Designing a nanobody against the Clp protease adaptor ClpS

A histidine on one of the target's helices is the landmark of this site, reached by both CDR1 and CDR3 of the starting nanobody. The target is the ATP-dependent Clp protease adaptor ClpS from a Bacteroidota bacterium. Nothing here is measured: the structures are predictions, and every outcome is inferred from them.

Target sequence: MNADYINNPKMDEASSKRGGLNKFLILHNDDFHTFDYVVDALVEVCNHDSAQAEQCAYIAHYKGKCDIKKGRFDKLNVMKQELLEKELIVTIE

Starting nanobody: QVQLQESGGGLVQAGGSLRLSCAVSGSISSIYLIGWYRQAPGKQREFVASITSRGFTFYRDSVKGRFTISRDNAKNTVYLQMNSLKPEDTAVYYCNARRGFGRNLDSPNAYWGQGTQVTVSS

Modelled complex:
Amino acid sequence: MNADYINNPKMDEASSKRGGLNKFLILHNDDFHTFDYVVDALVEVCNHDSAQAEQCAYIAHYKGKCDIKKGRFDKLNVMKQELLEKELIVTIE
Amino acid sequence: QVQLQESGGGLVQAGGSLRLSCAVSGSISSIYLIGWYRQAPGKQREFVASITSRGFTFYRDSVKGRFTISRDNAKNTVYLQMNSLKPEDTAVYYCNARRGFGRNLDSPNAYWGQGTQVTVSS
């Protein structure tokens, strides 16, 4: 896979998963962690700035979940595994 | 180690206004949310409004457009302006502060004031 591949004009419908910039990494609320812990994890793993991380945490607190990153499955899955190691509840949808 | 002191409650006629205050003191670092809950007799405590340290606000649907939460960071005080009050708004109003990411109200990472009575007469 070429890392510089931003857009694939030759892709068809069956290959839409490579343009799968439509996948989302989702953070779910939990009762075990503090806001500080969650915010620090999002900054460290997802390269959010603190304001963006705080906003994601607030949304997950109030709505139960928040889209924290959009991208290809392979990139998101790396982040997912790192967040799971931090005992956060995360999914890719 | 976090203390919350509410004030500003009282008796008001329907359609009237009140402004509640919550003064926050103690170990306030890492407090992410300050807000208001209310509890009417025989009912569970319910969310009213909250505000983040950066001023982003959240409201219960039934109070949107009538209540406004704000904060004065220099005074470490949060305000709830309540306009167009209805008898259904009658409750004890509690200030709440949170470090915890979860929504559990009984968490040791959640702090409560003693409450202030708001009574709205018809």
């Amino acid at each position: 896979m070429n890392a510089d591949y931003i857009n694939n004009p030759k892709m068809d419908e069956a290959s839409s998963k490579r343009g799968g910039l439509n996948k989302f990494l989702i953070l779910h609320n939990d009762d075990f962690h503090t806001f500080d812990y969650v915010v620090d994890a999002l900054v460290e793993v997802c390269n959010h700035d603190s304001a963006q991380a705080e906003q994601c945490a607030y949304i997950a607190h109030y709505k139960g979940k928040c889209d924290i990153k959009k991208g290809r499955f392979d990139k998101l899955n790396v982040m997912k595994q790192e967040l799971l190691e931090k005992e956060l509840i995360v999914t890719i949808e | 180690q976090v203390q919350l002191q509410e004030s500003g409650g009282g008796l008001v006629q329907a359609g009237g206004s009140l402004r509640l205050s919550c003064a926050v003191s103690g170990s306030i670092s890492s407090i992410y949310l300050i807000g208001w809950y209310r509890q009417a007799p025989g009912k569970q405590r319910e969310f009213v409004a909250s505000i983040t340290s950066r001023g982003f606000t959240f409201y219960r649907d039934s109070v949107k457009g009538r209540f406004t939460i704000s904060r004065d960071n220099a005074k470490n005080t949060v305000y709830l302006q309540m306009n167009s009050l209805k008898p259904e708004d009658t409750a004890v109003y509690y200030c709440n502060a949170r470090r915890g990411f979860g929504r559990n109200l009984d968490s040791p990472n959640a702090y409560w004031g003693q409450g202030t009575q708001v009574t709205v007469s018809s």

Numbering is sequential along each chain and follows no antibody scheme. The landmark is target His61, which shares its helix with Glu54, Tyr58 and Tyr62. Beside it, a pocket lies between that helix, the loop from Asn29 to Thr34, and the helix carrying Phe35 and Asp36.

1. F101W enlarges the CDR3 residue in the pocket, where binder Phe101 rests against target residues including Leu27, Asp30, Phe35, Val38 and Ala60. The replacement is predicted to be helpful and becomes the current lead. Trp101 keeps most of the packing, reaches target His28 and His33, and hydrogen-bonds to the side chain and backbone of Asp30, although binder Gly102 loses its own bond to Asp30. The indole probably fills the pocket more fully while supplying a donor that phenylalanine lacks.

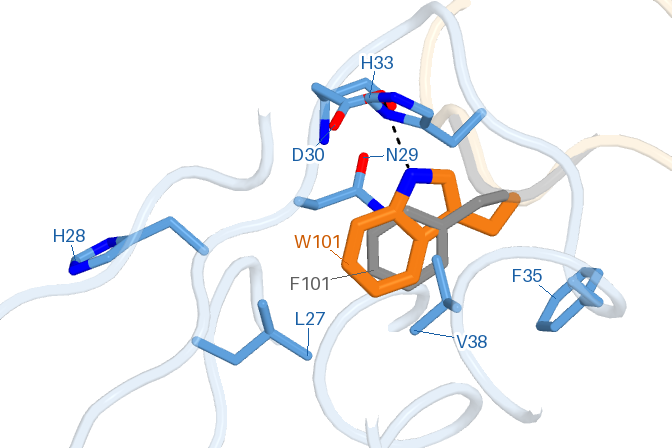
F101W, with the old side chain gray, the new one orange, and target residues including Leu27, Asp30 and Phe35 blue. In every panel, a dashed line is a polar contact in that particular model; the description keeps to bonds found in a majority of the models.

2. R103G removes a CDR3 side chain that lies against target Asn29, His61 and Gly64 and hydrogen-bonds to the backbone of His61 and Tyr62. The variant ranks far lower, and it cannot be placed reliably on the target. The arginine may tether the loop to carbonyls at the end of the helix, and glycine could also make the loop too mobile.

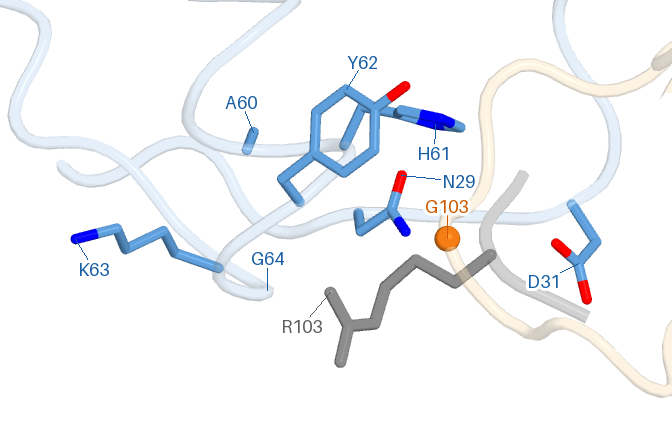
R103G beside target Asn29, Asp31, His61 and Tyr62.

3. T52N changes a CDR2 threonine that leans on target Tyr58. This is predicted to be very damaging. Asn52 only grazes target Glu54 and Tyr58, while CDR1 loses its hydrogen bonds to Asp36 and Tyr58. The branched threonine may brace the Tyr58 ring in a way that also helps seat the neighbouring binder loop.

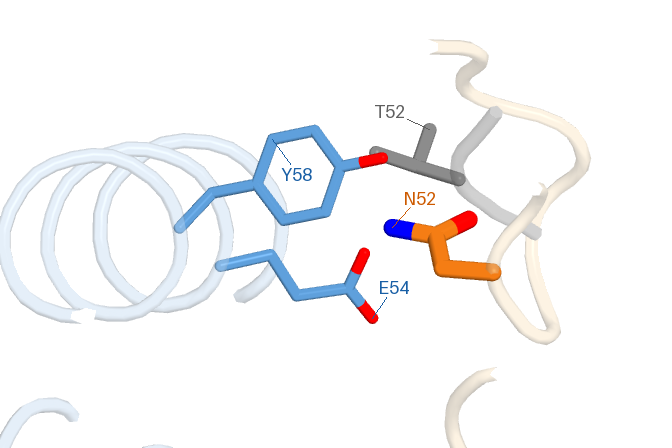
T52N with target Glu54 and Tyr58.

4. S50D puts a carboxylate where CDR2 Ser50 hydrogen-bonds to target Tyr62. The result is a better predicted binder and is carried forward. Asp50 keeps the bond and also packs against the ring. Elsewhere, binder Asn104 gains a backbone bond to target Asp31, while binder Leu33 leaves Tyr62 and Gly102 and Arg103 give up some backbone bonding. A charged acceptor plausibly suits the phenolic hydroxyl, though the other shifts complicate that reading.

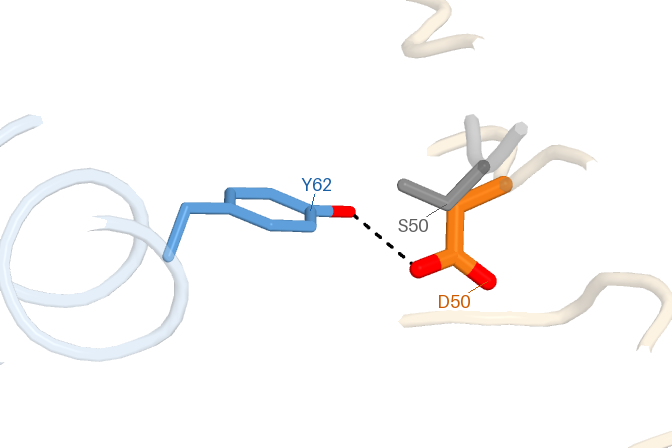
S50D next to target Tyr62.

5. Y32D alters the CDR1 tyrosine that spans target Phe35, Asp36, Glu54 and Tyr58 and hydrogen-bonds to Asp36. By the score it is far inferior to the current lead. Asp32 retains only the Phe35 contact, and binder Ser30, Asp50 and Arg99 all lose hydrogen bonds to the target. Losing the ring probably combines with repulsion from the acidic Asp36 and Glu54.

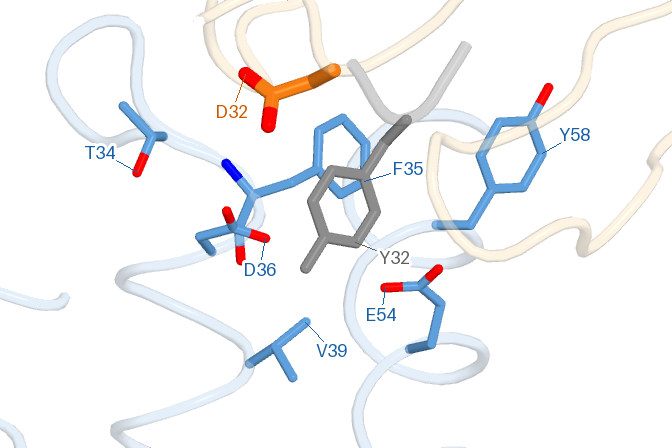
Y32D among target Phe35, Asp36, Glu54 and Tyr58.

6. Y32K places a positive charge at the same position, replacing the ring that stretches from target Phe35 to Tyr58. It ranks lower. Lys32 forms a salt bridge with target Asp36 and keeps the Phe35 contact and the backbone bond to Tyr58, but the wider packing is gone. A complementary charge seems to cost less than a like charge, yet it does not make up for the ring.

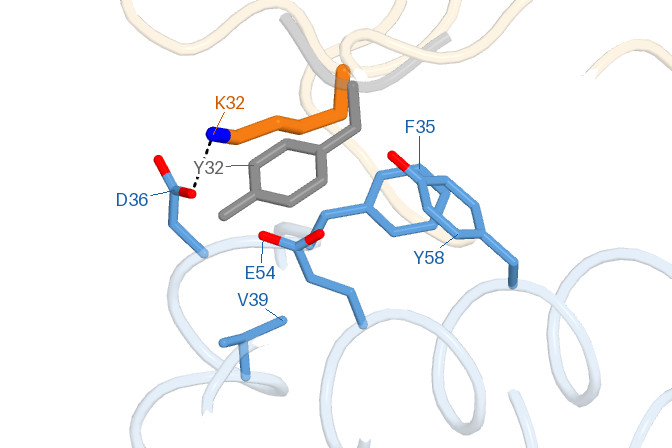
Y32K with target Phe35, Asp36, Val39, Glu54 and Tyr58.

7. Y32F removes only the hydroxyl through which binder Tyr32 bonds to target Asp36. The change is predicted to be harmful. The new phenylalanine keeps the aromatic packing and adds target Val39, but the Asp36 bond disappears and binder Arg98 comes away from target His61. The hydroxyl therefore appears to contribute something beyond the ring.

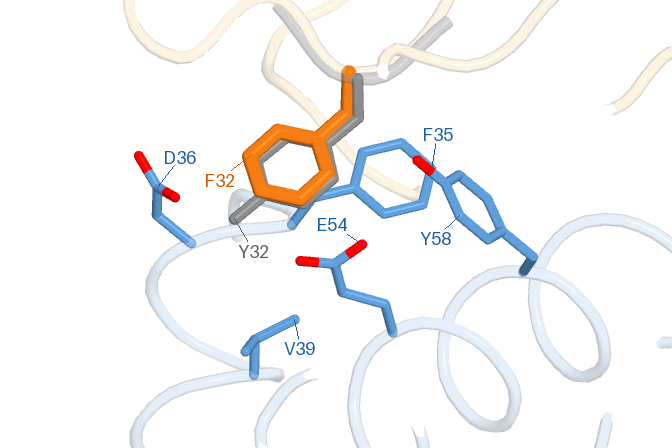
Y32F near target Phe35, Asp36, Val39 and Tyr58.

8. W101S shrinks the CDR3 tryptophan that fills the pocket around target Leu27, Phe35 and Val38 and bonds to Asp30. This gives a far poorer predicted binder, with no trustworthy bound arrangement. Serine can donate a hydrogen bond, but it would presumably leave the hydrophobic cavity empty and the loop without an anchor.

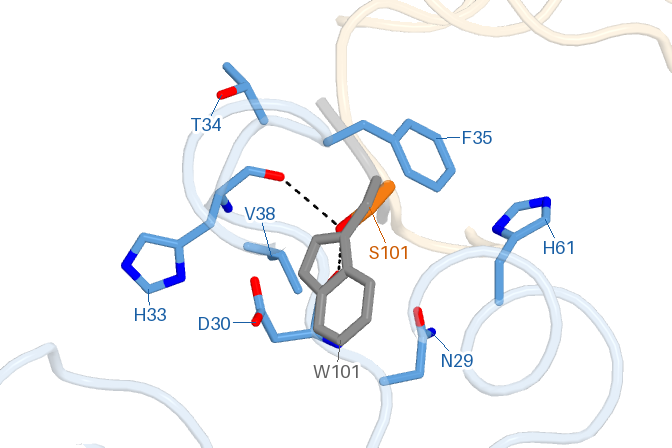
W101S with target Asn29, Asp30, Phe35, Val38 and His61.

9. T52I exchanges the CDR2 threonine against target Tyr58 for a larger, nonpolar side chain. It is inferior by the score. Ile52 still meets Tyr58, but binder Tyr32 loses its backbone bond to that residue and binder Arg98 loses contact with target His61. Keeping the branched shape may explain why this costs less than asparagine, while the added bulk may nudge the neighbours out of place.

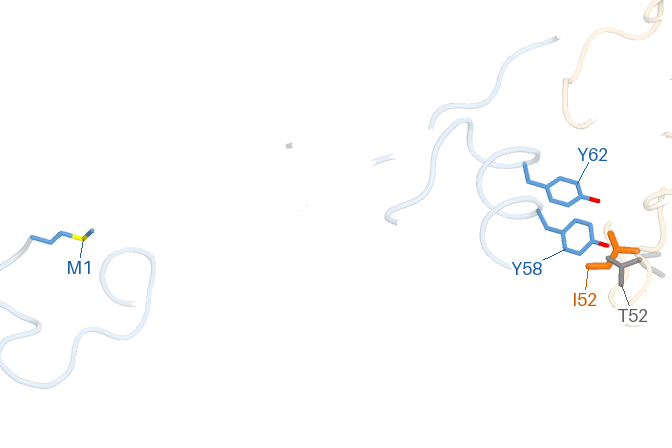
T52I with target Met1, Tyr58 and Tyr62.

10. R103I replaces the CDR3 arginine whose side chain bonds to the backbone of target His61 and Tyr62. The replacement is predicted to be very harmful. Ile103 keeps the backbone bond to target Asp31 and rests on His61, but its side chain has no donors. Taken with the glycine result, this suggests that the position depends on the guanidinium group's bonding, which bulk cannot supply.

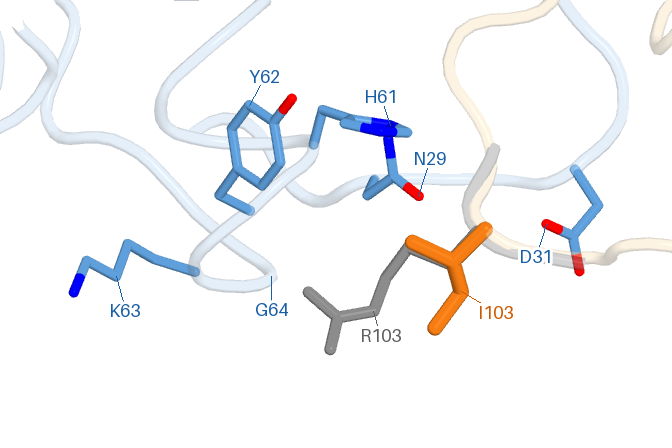
R103I beside target Asp31, His61, Tyr62 and Gly64.

11. S53V changes a CDR2 serine that only brushes target Tyr58. The variant ranks higher and becomes the current lead, now carrying F101W, S50D and S53V. Val53 makes the same marginal contact, so the contacts do not explain the gain. An effect on the shape of CDR2 is one possibility.

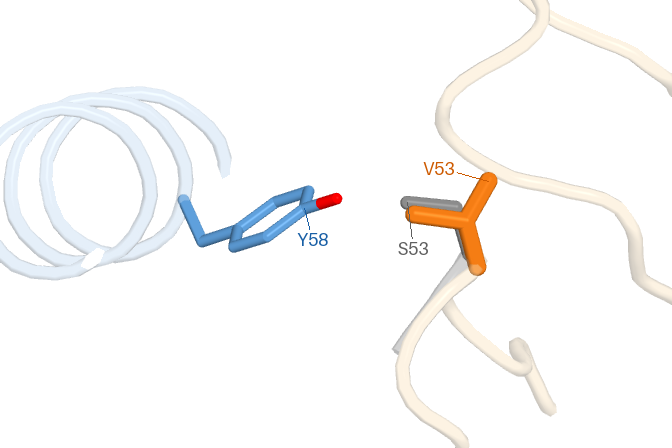
S53V near target Tyr58.

12. R98G strips the side chain from a CDR3 arginine lying against target His61. It ranks far lower, and the prediction does not settle on a dependable complex. That is a large effect for a modest contact, so Arg98 may also support the loop conformation that presents binder Trp101.

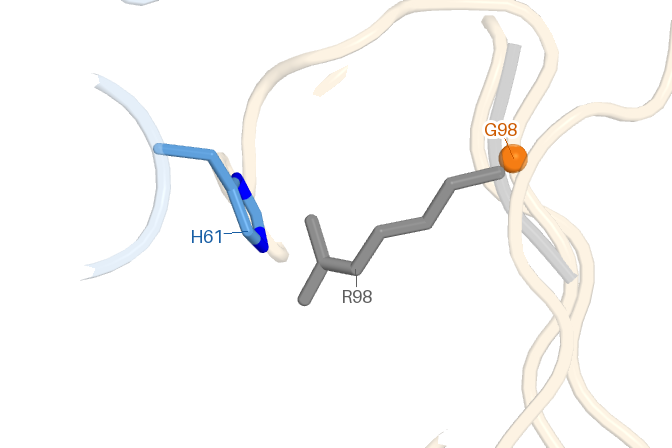
R98G laid onto the earlier design's pose, with target His61.

13. Y32F is now applied to the design containing Val53, again deleting the hydroxyl bonded to target Asp36. The variant is a poorer predicted binder. Its ring stays on target Phe35, Asp36, Glu54 and Tyr58 but loses Val39, while binder Gly102 gains a backbone bond to target His61. The missing Asp36 bond is common to both phenylalanine trials, making it the likeliest cause.

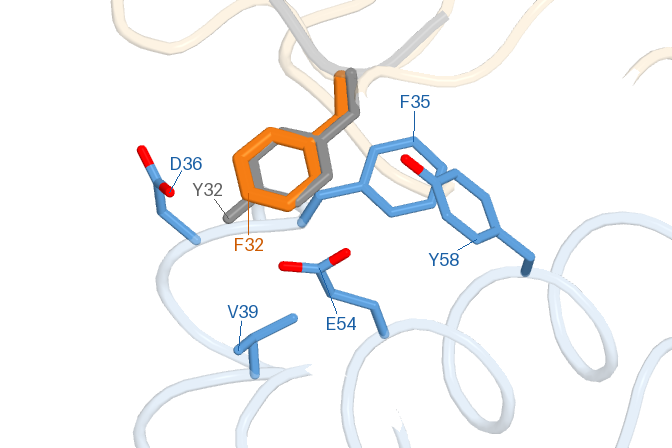
Y32F among target Phe35, Asp36, Val39, Glu54 and Tyr58.

14. F58S takes the ring from binder Phe58, a CDR2 residue that sits against target Tyr62. It is predicted to be harmless, ranking about level, and the current lead keeps its phenylalanine. Ser58 still touches Tyr62, which suggests that this part of the interface does not need an aromatic side chain.

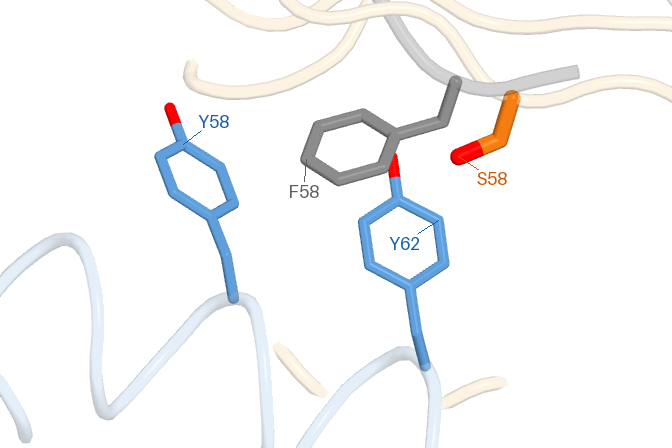
F58S with target Tyr58 and Tyr62.

15. L33A shortens the CDR1 leucine nestled among target Phe35, Tyr58 and His61. The result is far inferior by the score. Ala33 scarcely reaches Tyr58, binder Ser30 and Tyr32 lose their bonds to target Asp36, and binder Arg103 no longer packs against His61. New contacts from CDR2 and Gly102 do not compensate. Leucine probably plugs the space between the target's rings and steadies CDR1.

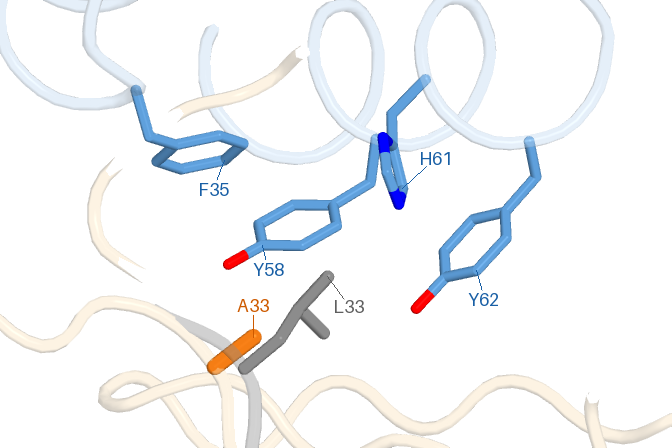
L33A among target Phe35, Tyr58, His61 and Tyr62.

16. T52I replaces the threonine on target Tyr58, this time with binder Val53 next door. It ranks lower than the current lead. Ile52 maintains the Tyr58 contact, and binder Arg98 again parts from target His61. The backbone bond of binder Tyr32 survives here, so its loss cannot explain both isoleucine results, and a small shift caused by extra bulk fits better.

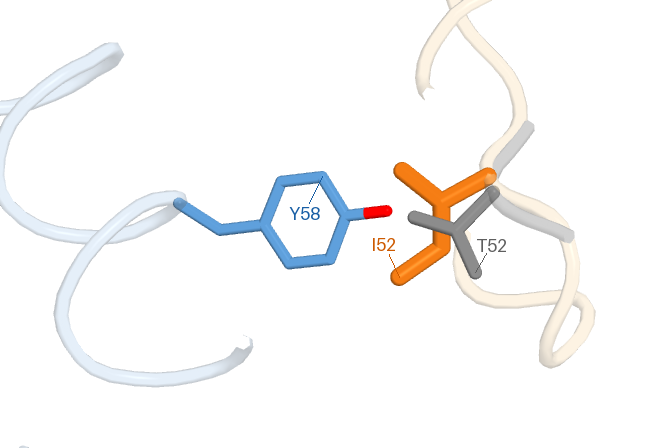
T52I against target Tyr58.

17. L33P introduces proline where binder Leu33 contacts target Phe35, Tyr58 and His61. The change is predicted to be severely damaging. Pro33 still meets Phe35 and Tyr58 but misses His61. Binder Tyr32 loses its backbone bond to Tyr58, and the CDR3 contacts rearrange, with Trp101 losing its bond to the backbone of target Asp30. Like alanine, proline seems to lack the necessary reach, and it may also distort the CDR1 backbone.

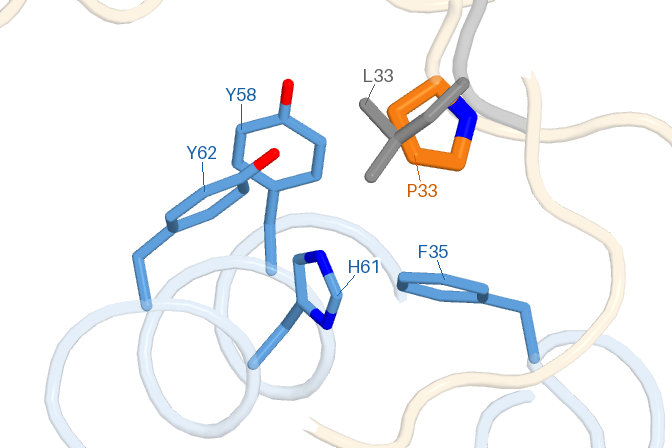
L33P with target Phe35, Tyr58, His61 and Tyr62.

18. D50V swaps the CDR2 aspartate that bonds to and rests on target Tyr62 for a nonpolar residue. A far poorer predicted binder results. Val50 contacts target Tyr58 instead, and binder Asn104 stops packing against target Asp31, despite some new contacts elsewhere. Both serine and aspartate can hydrogen-bond to Tyr62, so this position probably needs a polar partner for that hydroxyl.

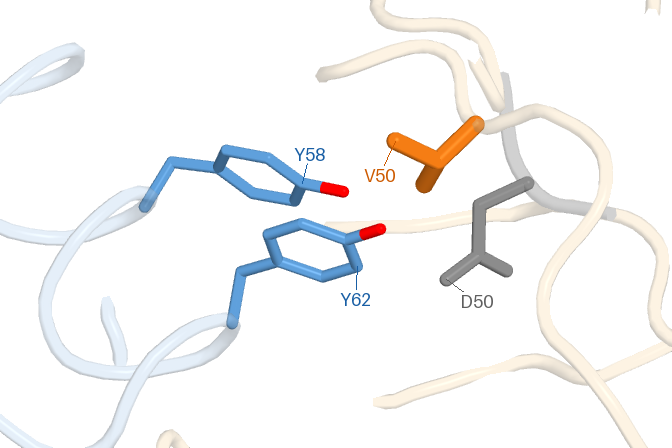
D50V beside target Tyr58 and Tyr62.

19. R99P changes a CDR3 residue whose backbone hydrogen-bonds to the backbone of target Phe35. The variant ranks far lower and has no reliably predicted position on the target. Proline restricts backbone angles and lacks an amide hydrogen, so it may disrupt either this pairing or the path of the loop into the pocket.

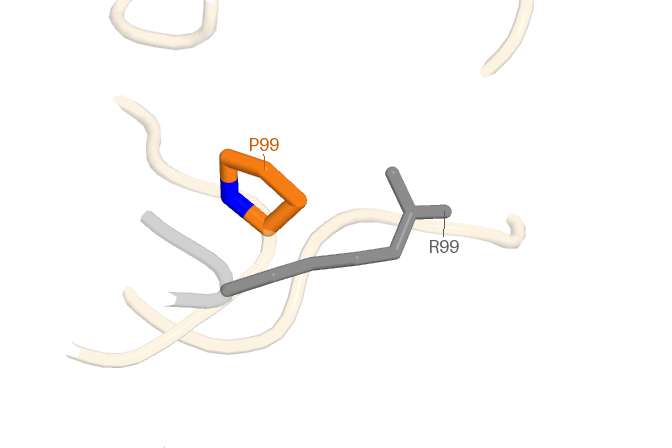
R99P, with no target residue close enough to be drawn.

The best design overall comes from trial 11 and combines F101W, S50D and S53V. It ranks far higher than the starting nanobody, and its interface is predicted with confidence.

Final nanobody: QVQLQESGGGLVQAGGSLRLSCAVSGSISSIYLIGWYRQAPGKQREFVADITVRGFTFYRDSVKGRFTISRDNAKNTVYLQMNSLKPEDTAVYYCNARRGWGRNLDSPNAYWGQGTQVTVSS

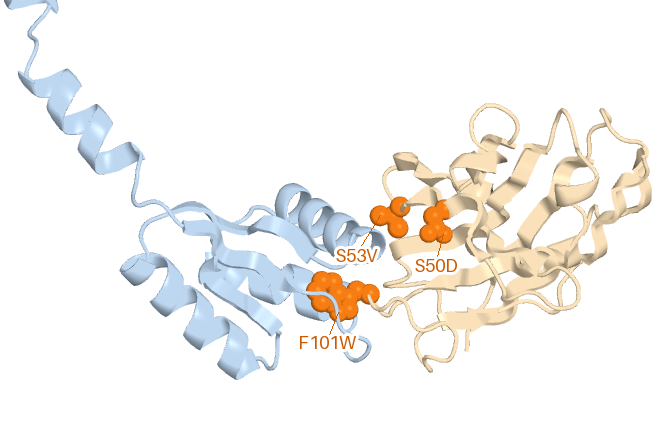
The whole final complex, with the target pale blue, the binder pale orange, and the side chains that differ from the start as orange spheres.

For this target, the predictions favor a large aromatic anchor at binder position 101, with tryptophan the best of those tried, filling the pocket and bonding to target Asp30. Around it, they favor binder Arg103 reaching the backbone of target His61 and Tyr62, binder Arg98 against His61, and a backbone at position 99 that can pair with target Phe35. In CDR1, the preferred residues are Tyr32, offering both a ring and a hydroxyl to target Asp36, and Leu33, long enough to fill the space among the target's rings.

In CDR2, the predictions favor an acceptor such as Asp50 facing target Tyr62 and the small, branched Thr52 on target Tyr58. Binder Val53 is favored for reasons that remain unclear, and binder position 58 tolerates serine. They weigh against shrinking binder residues 33 or 101, making 50 or 103 nonpolar, placing an acid at 32 beside target Asp36 and Glu54, and putting glycine at 98 or 103 or proline at 33 or 99.